Scientist: The target is a flavodoxin from Oscillospiraceae: MSDILCVYYSRTGRTEKAMGEIARALDAELVKIEDGQDRSKLRGYLRSGMEAMSKKLCPIAPLQTERPLQDYRLVIIGTPAWAGRCASPVKSFLAQNAESLPLVSCVVTRSGADRCDDVLAHMATFLKRMRLTDVSLRPDDAGYEFWRDKFIQDTKNALGL

The starting design is a minibinder of 63 residues: FSIDEVSDEEVTDLLLEYKRFLNENVSSDAEYEKIRQDVKRFFEEHGASERKLEILERVLGSR

This is the structural model for those sequences.
Amino acid sequence: MSDILCVYYSRTGRTEKAMGEIARALDAELVKIEDGQDRSKLRGYLRSGMEAMSKKLCPIAPLQTERPLQDYRLVIIGTPAWAGRCASPVKSFLAQNAESLPLVSCVVTRSGADRCDDVLAHMATFLKRMRLTDVSLRPDDAGYEFWRDKFIQDTKNALGL
Amino acid sequence: FSIDEVSDEEVTDLLLEYKRFLNENVSSDAEYEKIRQDVKRFFEEHGASERKLEILERVLGSR
Repeated sequence: MSDILCVYYSRTGRTEKAMGEIARALDAELVKIEDGQDRSKLRGYLRSGMEAMSKKLCPIAPLQTERPLQDYRLVIIGTPAWAGRCASPVKSFLAQNAESLPLVSCVVTRSGADRCDDVLAHMATFLKRMRLTDVSLRPDDAGYEFWRDKFIQDTKNALGL
Repeated sequence: FSIDEVSDEEVTDLLLEYKRFLNENVSSDAEYEKIRQDVKRFFEEHGASERKLEILERVLGSR
């Protein structure tokens, strides 16, 4: 059984790819948040932005994890950046599970040059403890692999791996 | 999926709806501009023609 859980939401597959690579490198369990919505086209994109700015929590499907969340040593939470916030399904996950989450690390994926520190700050408002590690990744950037690998190594070092 | 597959009228209508939301929920001009640039990037990443980019600028280019 894995001691590390990677949980993520992905609209276009960018977050999914990044989280898959991280989970493989850390020998972590990988679980996708499902919300049953098609967000891939223009209407879905714009609705996603509006929901991210809204106070309402979108419904998500129950997660199928091998262990209860509190039993993991670390939960790594991956999200795309939507209108300067984390994705609405990730916001729902955080809000619903704040009391059960152990140590947490955060991964934000972005398409633009903005590092999205505000997204990481927004995620932190849901957490009871300081994050172990975090990273902002731009998958299309030449520096992507460097920052991905640094996050992996920093996380290993923090966990004594 | 390509932005050019969506009619000019539908693109316009969807962007107008989004603009109304932004004006009601985003008070900062700086935040509005960041969101506008995100939409422009989405259009460019999804094959938007110059015509579609002109629609984007016309609708979201001002509050």

How does it sit on the target?

Colleague: All the complexes here are modelled, and the binding outcomes are predictions drawn from them, not measurements. On the binder's first helix, L14, Y18, F21 and L22 lie along a hydrophobic strip formed by target L42, L46, M50 and M53. Binder F1 and I3, in the opening loop, join F42 and F43 of the second helix around target L42. That second helix also carries E31, K34 and E45, which form salt bridges with target R85, D114 and R14.

Scientist: Taking that as the working design, is F1Q+L14D deleterious to binding?

Colleague: Yes, it is predicted to be deleterious, so neither replacement is kept. In the opening loop, Q1 still lies against target K41 but gives up phenylalanine's contact with target L42. On the first helix, D14 trades leucine's packing on target L42 and R43 for a salt bridge to that arginine. The ion pair may not repay the lost hydrophobic cover, though the two replacements cannot be judged separately.

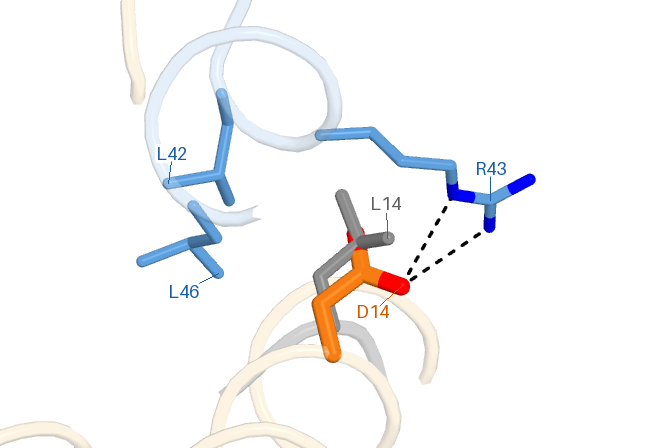
L14D beside target L42, R43 and L46, with the old side chain gray, the new one orange and target residues blue. The close-ups each come from a single predicted structure, whose polar contacts are dashed; some don't hold up in repeat predictions, and the text doesn't count them.

Scientist: Is the I35Q version a better binder than the working design?

Colleague: No, it is predicted to be far poorer, and it is dropped. I35, on the second helix, rests against target A83. The glutamine design has no reliable placement on the target, so there are no new contacts to explain the loss.

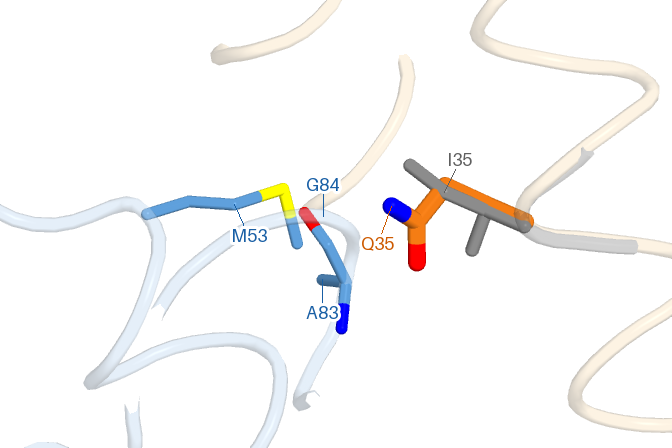
I35Q overlaid on the earlier design's pose, near target M53, A83 and G84.

Scientist: Does F42L damage the interface?

Colleague: Yes, predicted binding suffers badly, so F42 stays. This second-helix ring packs against target L42 and Y45, and with leucine the binder's position becomes uncertain. Leucine is hydrophobic too, which suggests that the site needs the reach or flat face of an aromatic ring.

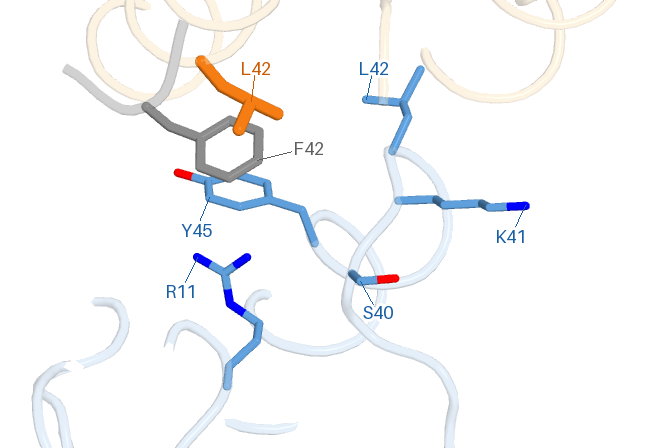
Binder F42L among target K41, L42 and Y45.

Scientist: Is V39W harmful to binding?

Colleague: Yes, it is predicted to be very harmful, and valine remains. V39, on the second helix, only grazes target Y45, and the tryptophan design finds no dependable pose. There may be too little room here for such a large side chain.

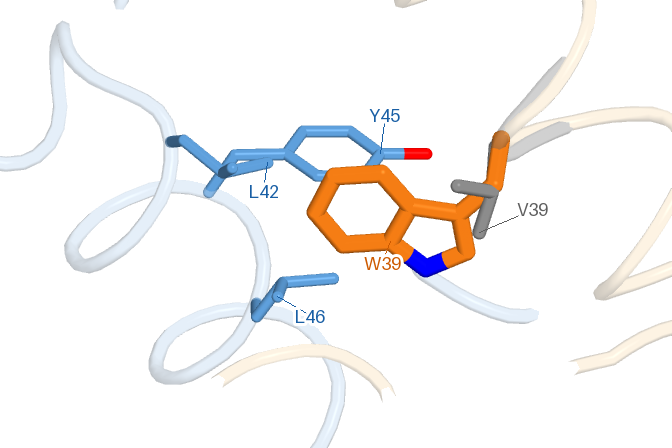
V39W superimposed on the earlier design's pose, with target L42, Y45 and L46.

Scientist: Does the F42Y design bind better than the working design?

Colleague: Yes, it is the better binder in the prediction and becomes the working design. Tyrosine preserves the ring's packing against target L42 and Y45 and adds a hydrogen bond to the backbone of target K41. The hydroxyl is the only chemical difference, so it plausibly supplies a polar anchor at no cost to the hydrophobic fit.

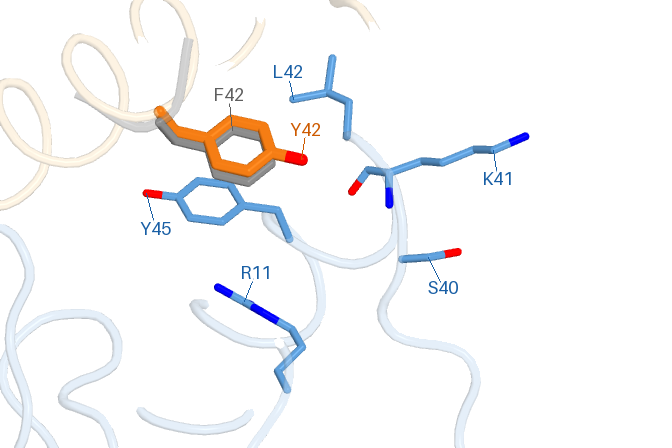
Binder F42Y among target K41, L42 and Y45.

Scientist: With Y42 in the binder, does I35Q weaken the interface?

Colleague: No, binding is expected to hold, but with no clear gain I35 stays. Glutamine keeps the contact with target A83, hydrogen bonds to its backbone and reaches target M53. Elsewhere, binder K34 gains a salt bridge to target D118 and binder V39 meets target L46, while binder R41 leaves target S111. The same replacement is very costly in the starting design, so Y42 may steady the complex enough to accommodate it.

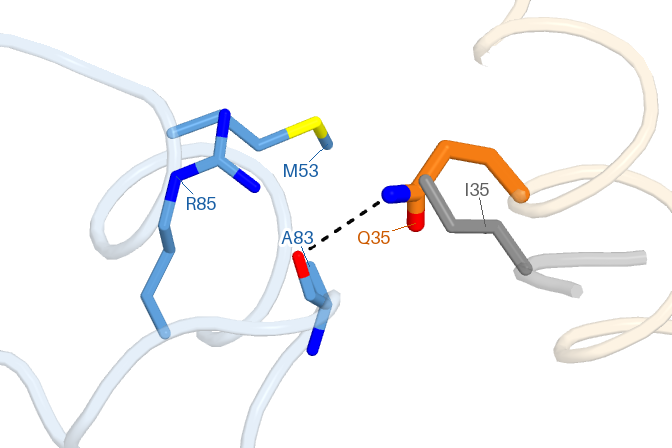
I35Q next to target M53, A83 and R85.

Scientist: Is E10M+F43L deleterious?

Colleague: Yes, strongly so in the prediction, and both are discarded. E10, on the first helix, forms a salt bridge with target R43, which uncharged methionine hardly reaches. On the second helix, F43 packs against target L42, whereas leucine only brushes it. A charge pair and a hydrophobic contact fade together, and either could account for the loss.

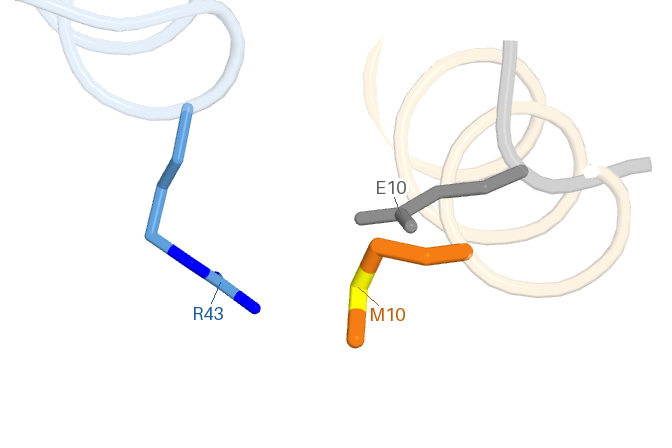
E10M beside target R43.

Scientist: Is the F21Y version a better binder than the working design?

Colleague: No, its computed binding is far poorer, so the working design is unchanged. F21, on the first helix, lies against target M50 and M53, whose flexible, sulfur-containing side chains suit aromatic rings. The tyrosine design cannot be placed with confidence, so the contacts do not reveal why a hydroxyl costs so much in this setting.

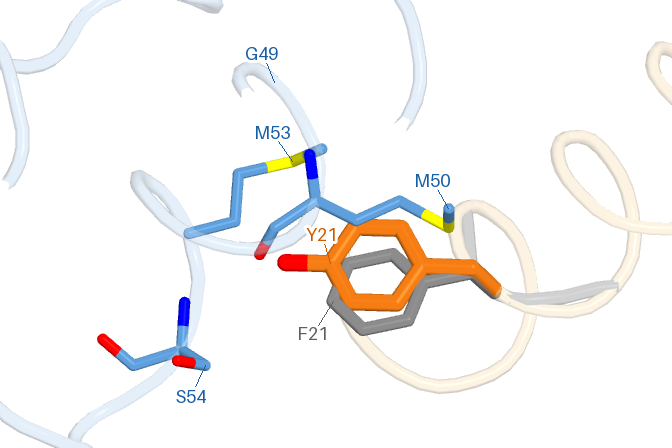
F21Y laid over the earlier design's pose, near target M50, M53 and S54.

Scientist: Does L14F+K34G damage the interface?

Colleague: Yes, binding is expected to suffer greatly, and neither is carried forward. Binder L14 packs against target L42 and R43, binder K34 pairs with target D114, and the new design has no trustworthy pose. Phenylalanine might crowd the first helix's contact, while glycine removes a charge and may loosen the second helix. Their shares of the loss are unknown.

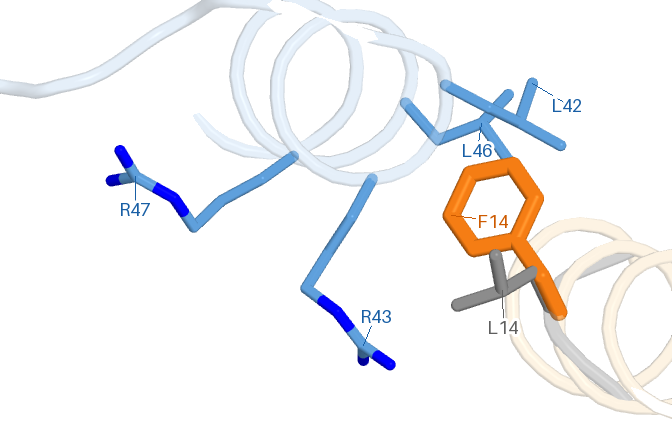
L14F overlaid on the earlier design's pose, with target L42, R43, L46 and R47.

Scientist: Is N25Y detrimental to binding?

Colleague: No, it is predicted to be advantageous, and it joins F42Y in the working design. N25, at the end of the first helix, has no lasting contact with the target. Tyrosine reaches target M53 and S54 and makes a backbone hydrogen bond with target R85. Binder E17 and Y18 also gain packing on target M50 and G49, respectively, while binder R41 loses it on target G112. The ring seems to extend the interface at this end of the hydrophobic strip.

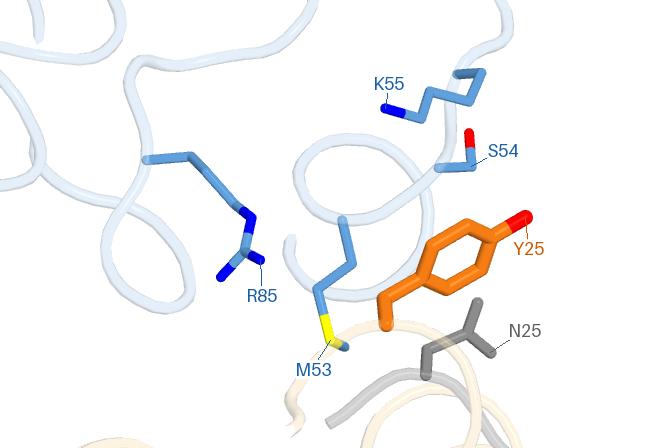
N25Y beside target M53, S54, K55 and R85.

Scientist: Does the F1Y design improve on that?

Colleague: No, it is a far poorer binder in the model and is set aside. F1 rests on target K41 and L42 from the opening loop, but with tyrosine no convincing arrangement emerges. The cause is unclear, though evidently a hydroxyl that helps one ring need not help another.

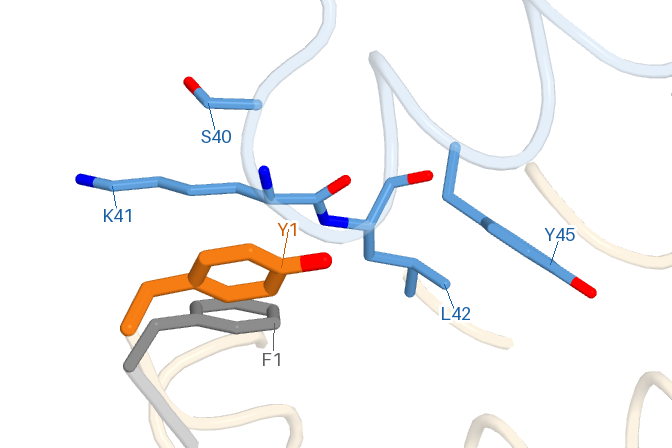
F1Y superimposed on the earlier design's pose, near target K41, L42 and Y45.

Scientist: Does V26I harm the interface?

Colleague: No, predicted binding holds about level, and V26 stays. From the loop between the helices, valine just skims target M53 and R85. The larger isoleucine packs against that methionine, but binder Y25 loses its backbone hydrogen bond with target R85. The gain and loss may cancel.

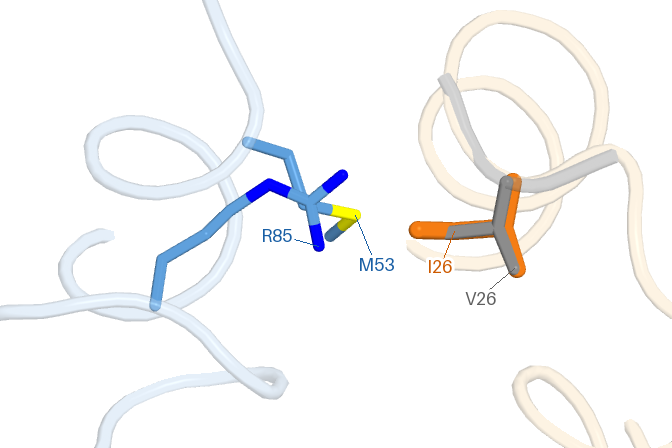
V26I next to target M53 and R85.

Scientist: Is F21V+Y42L deleterious to binding?

Colleague: Yes, the pair is predicted to be deleterious and is not kept. V21 still contacts target M50 and M53, as phenylalanine does. Leucine at binder position 42 retains target Y45 but loses both the packing on target L42 and the hydrogen bond to target K41. Binder Y25 also loses its bond with target R85. The lost contacts point toward position 42, in line with F42L, but the smaller side chain at 21 may contribute.

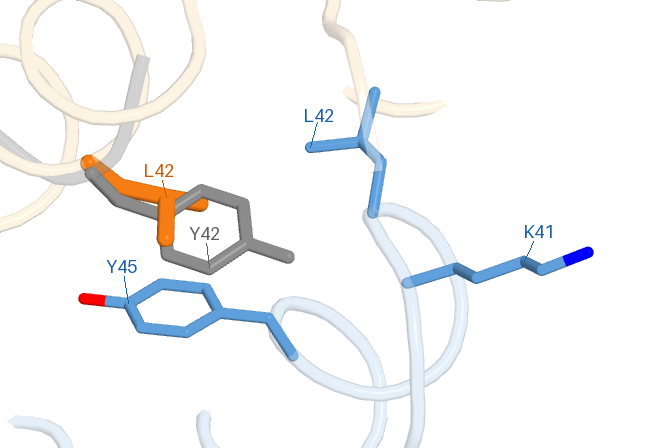
Binder Y42L among target K41, L42 and Y45.

Scientist: Is the F1Q+F21Y version a better binder than the working design?

Colleague: Yes, it is predicted to bind better, and both replacements enter the working design. Q1 keeps the contact with target K41 and exchanges packing on target L42 for a hydrogen bond to its backbone, a role well suited to an amide. Y21 lies against target M50 and M53, like the phenylalanine it replaces. Each replacement also appears in a losing design, but here F1Q comes without L14D, and F21Y has Q1 and Y25 alongside it. Context appears to matter, and neither can take the credit alone.

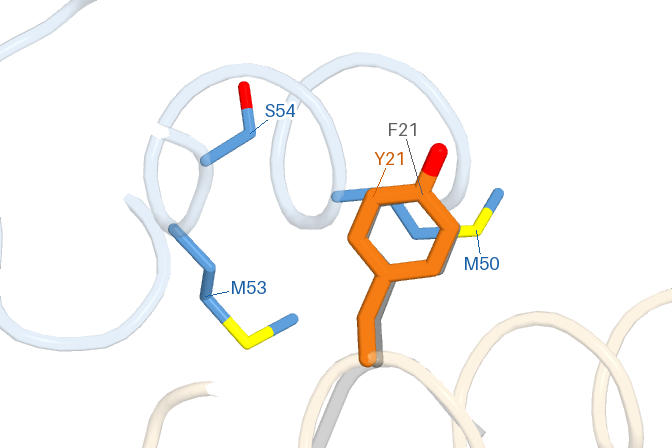
F21Y beside target M50, M53 and S54.

Scientist: Does Y21F+F43L damage the interface?

Colleague: Yes, binding is expected to suffer, so the binder keeps Y21 and F43. Either ring at position 21 contacts target M50 and M53. Leucine at 43, however, scarcely reaches target L42, and binder V6 loses its packing on that residue too. Both designs containing F43L fare worse, which suggests that covering target L42 matters, although neither isolates the replacement.

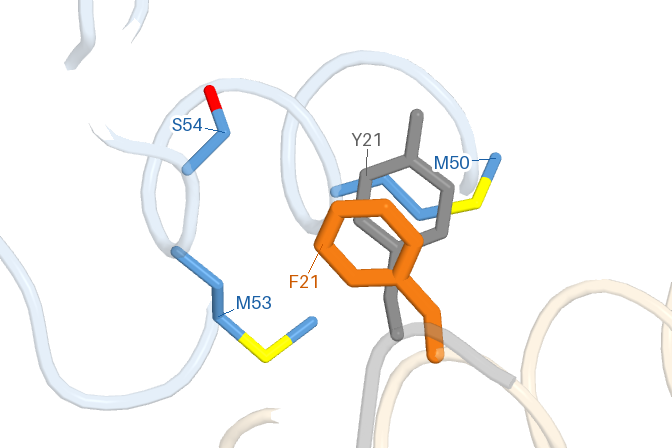
Y21F beside target M50, M53 and S54.

Scientist: Is Y18K+R41M harmful to binding?

Colleague: Yes, the predicted harm is large, and both are dropped. Y18, on the first helix, spans target L46, G49, M50 and M53, while R41, on the second, only brushes target S111 and G112. The new design has no reliable pose. Swapping a broad ring for a charge over the hydrophobic strip is the likelier cause, but that is an inference from a paired change.

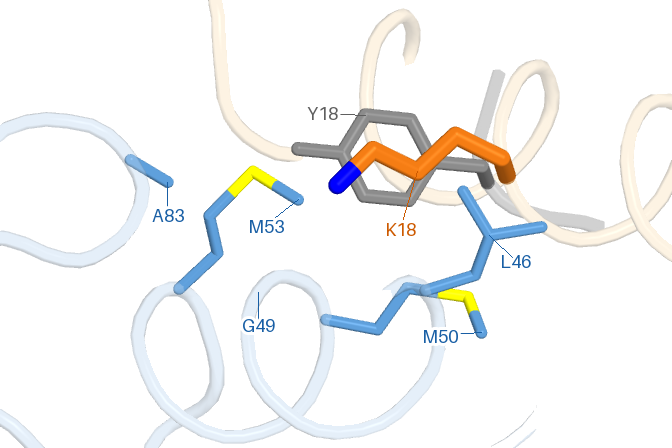
Y18K laid over the earlier design's pose, with target L46, G49, M50 and M53.

Scientist: Does the R41Y design bind better than the working design?

Colleague: No, they are predicted to be on par, so R41 stays. Tyrosine turns a glancing contact with target S111 into packing, while binder Y25 loses its backbone hydrogen bond with target R85. As with V26I, a local gain may be offset elsewhere.

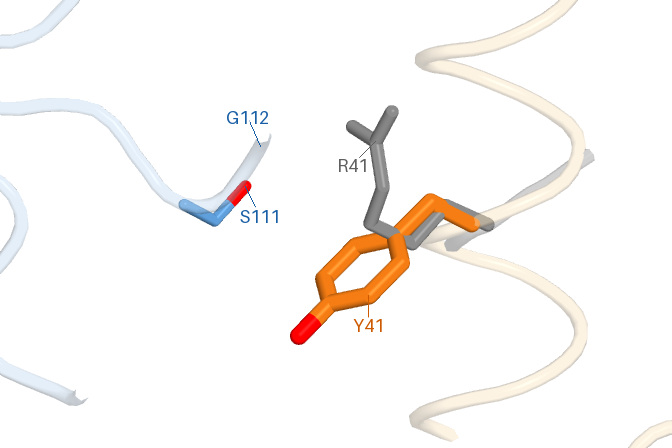
R41Y next to target S111 and G112.

Scientist: Which design comes out best overall?

Colleague: The one carrying F1Q+F21Y+N25Y+F42Y. It is predicted to bind far better than the starting design, and its interface is modelled with confidence. Its sequence is: QSIDEVSDEEVTDLLLEYKRYLNEYVSSDAEYEKIRQDVKRYFEEHGASERKLEILERVLGSR

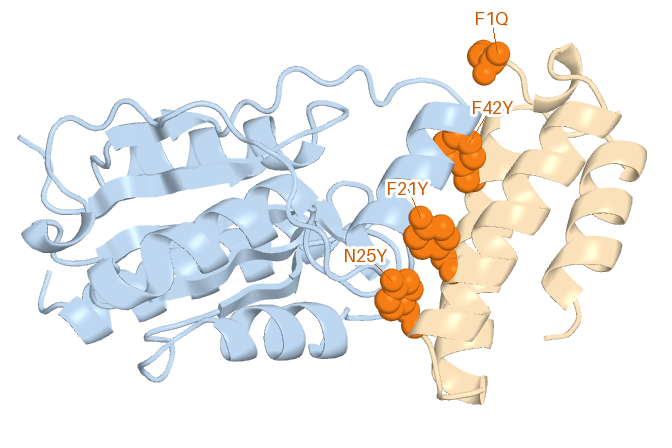
The whole final complex, with the target pale blue, the binder pale orange and the side chains that differ from the start as orange spheres.

Scientist: What does this target want from a binder?

Colleague: The predictions favor hydrophobic cover along target L42, L46, M50 and M53, with hydrogen bonds at both ends. The clearest gains come from tyrosine at binder position 42, which combines ring packing with a bond to the target backbone, and at 25, which extends the contact to target M53 and S54. Between them, the favored binder has leucine at 14 and aromatic rings at 18, 21 and 43, though that evidence comes from paired replacements. Glutamine at 1 and tyrosine at 21 are favored together, with Y25 present. Around this core, the best design has acidic residues at 10, 17 and 31 facing target R43, R47 and R85, and lysine at 34 facing target D114.

The predictions argue against leucine at binder position 42, tryptophan at 39 and tyrosine at 1, and less directly against leucine at 43, charges at 14 or 18, and removing the salt bridges at 10 or 34. Extra packing at 26 or 41 brings no clear benefit. Isoleucine is the safer choice at 35, since glutamine there, like tyrosine at 21, fares very differently depending on the rest of the binder.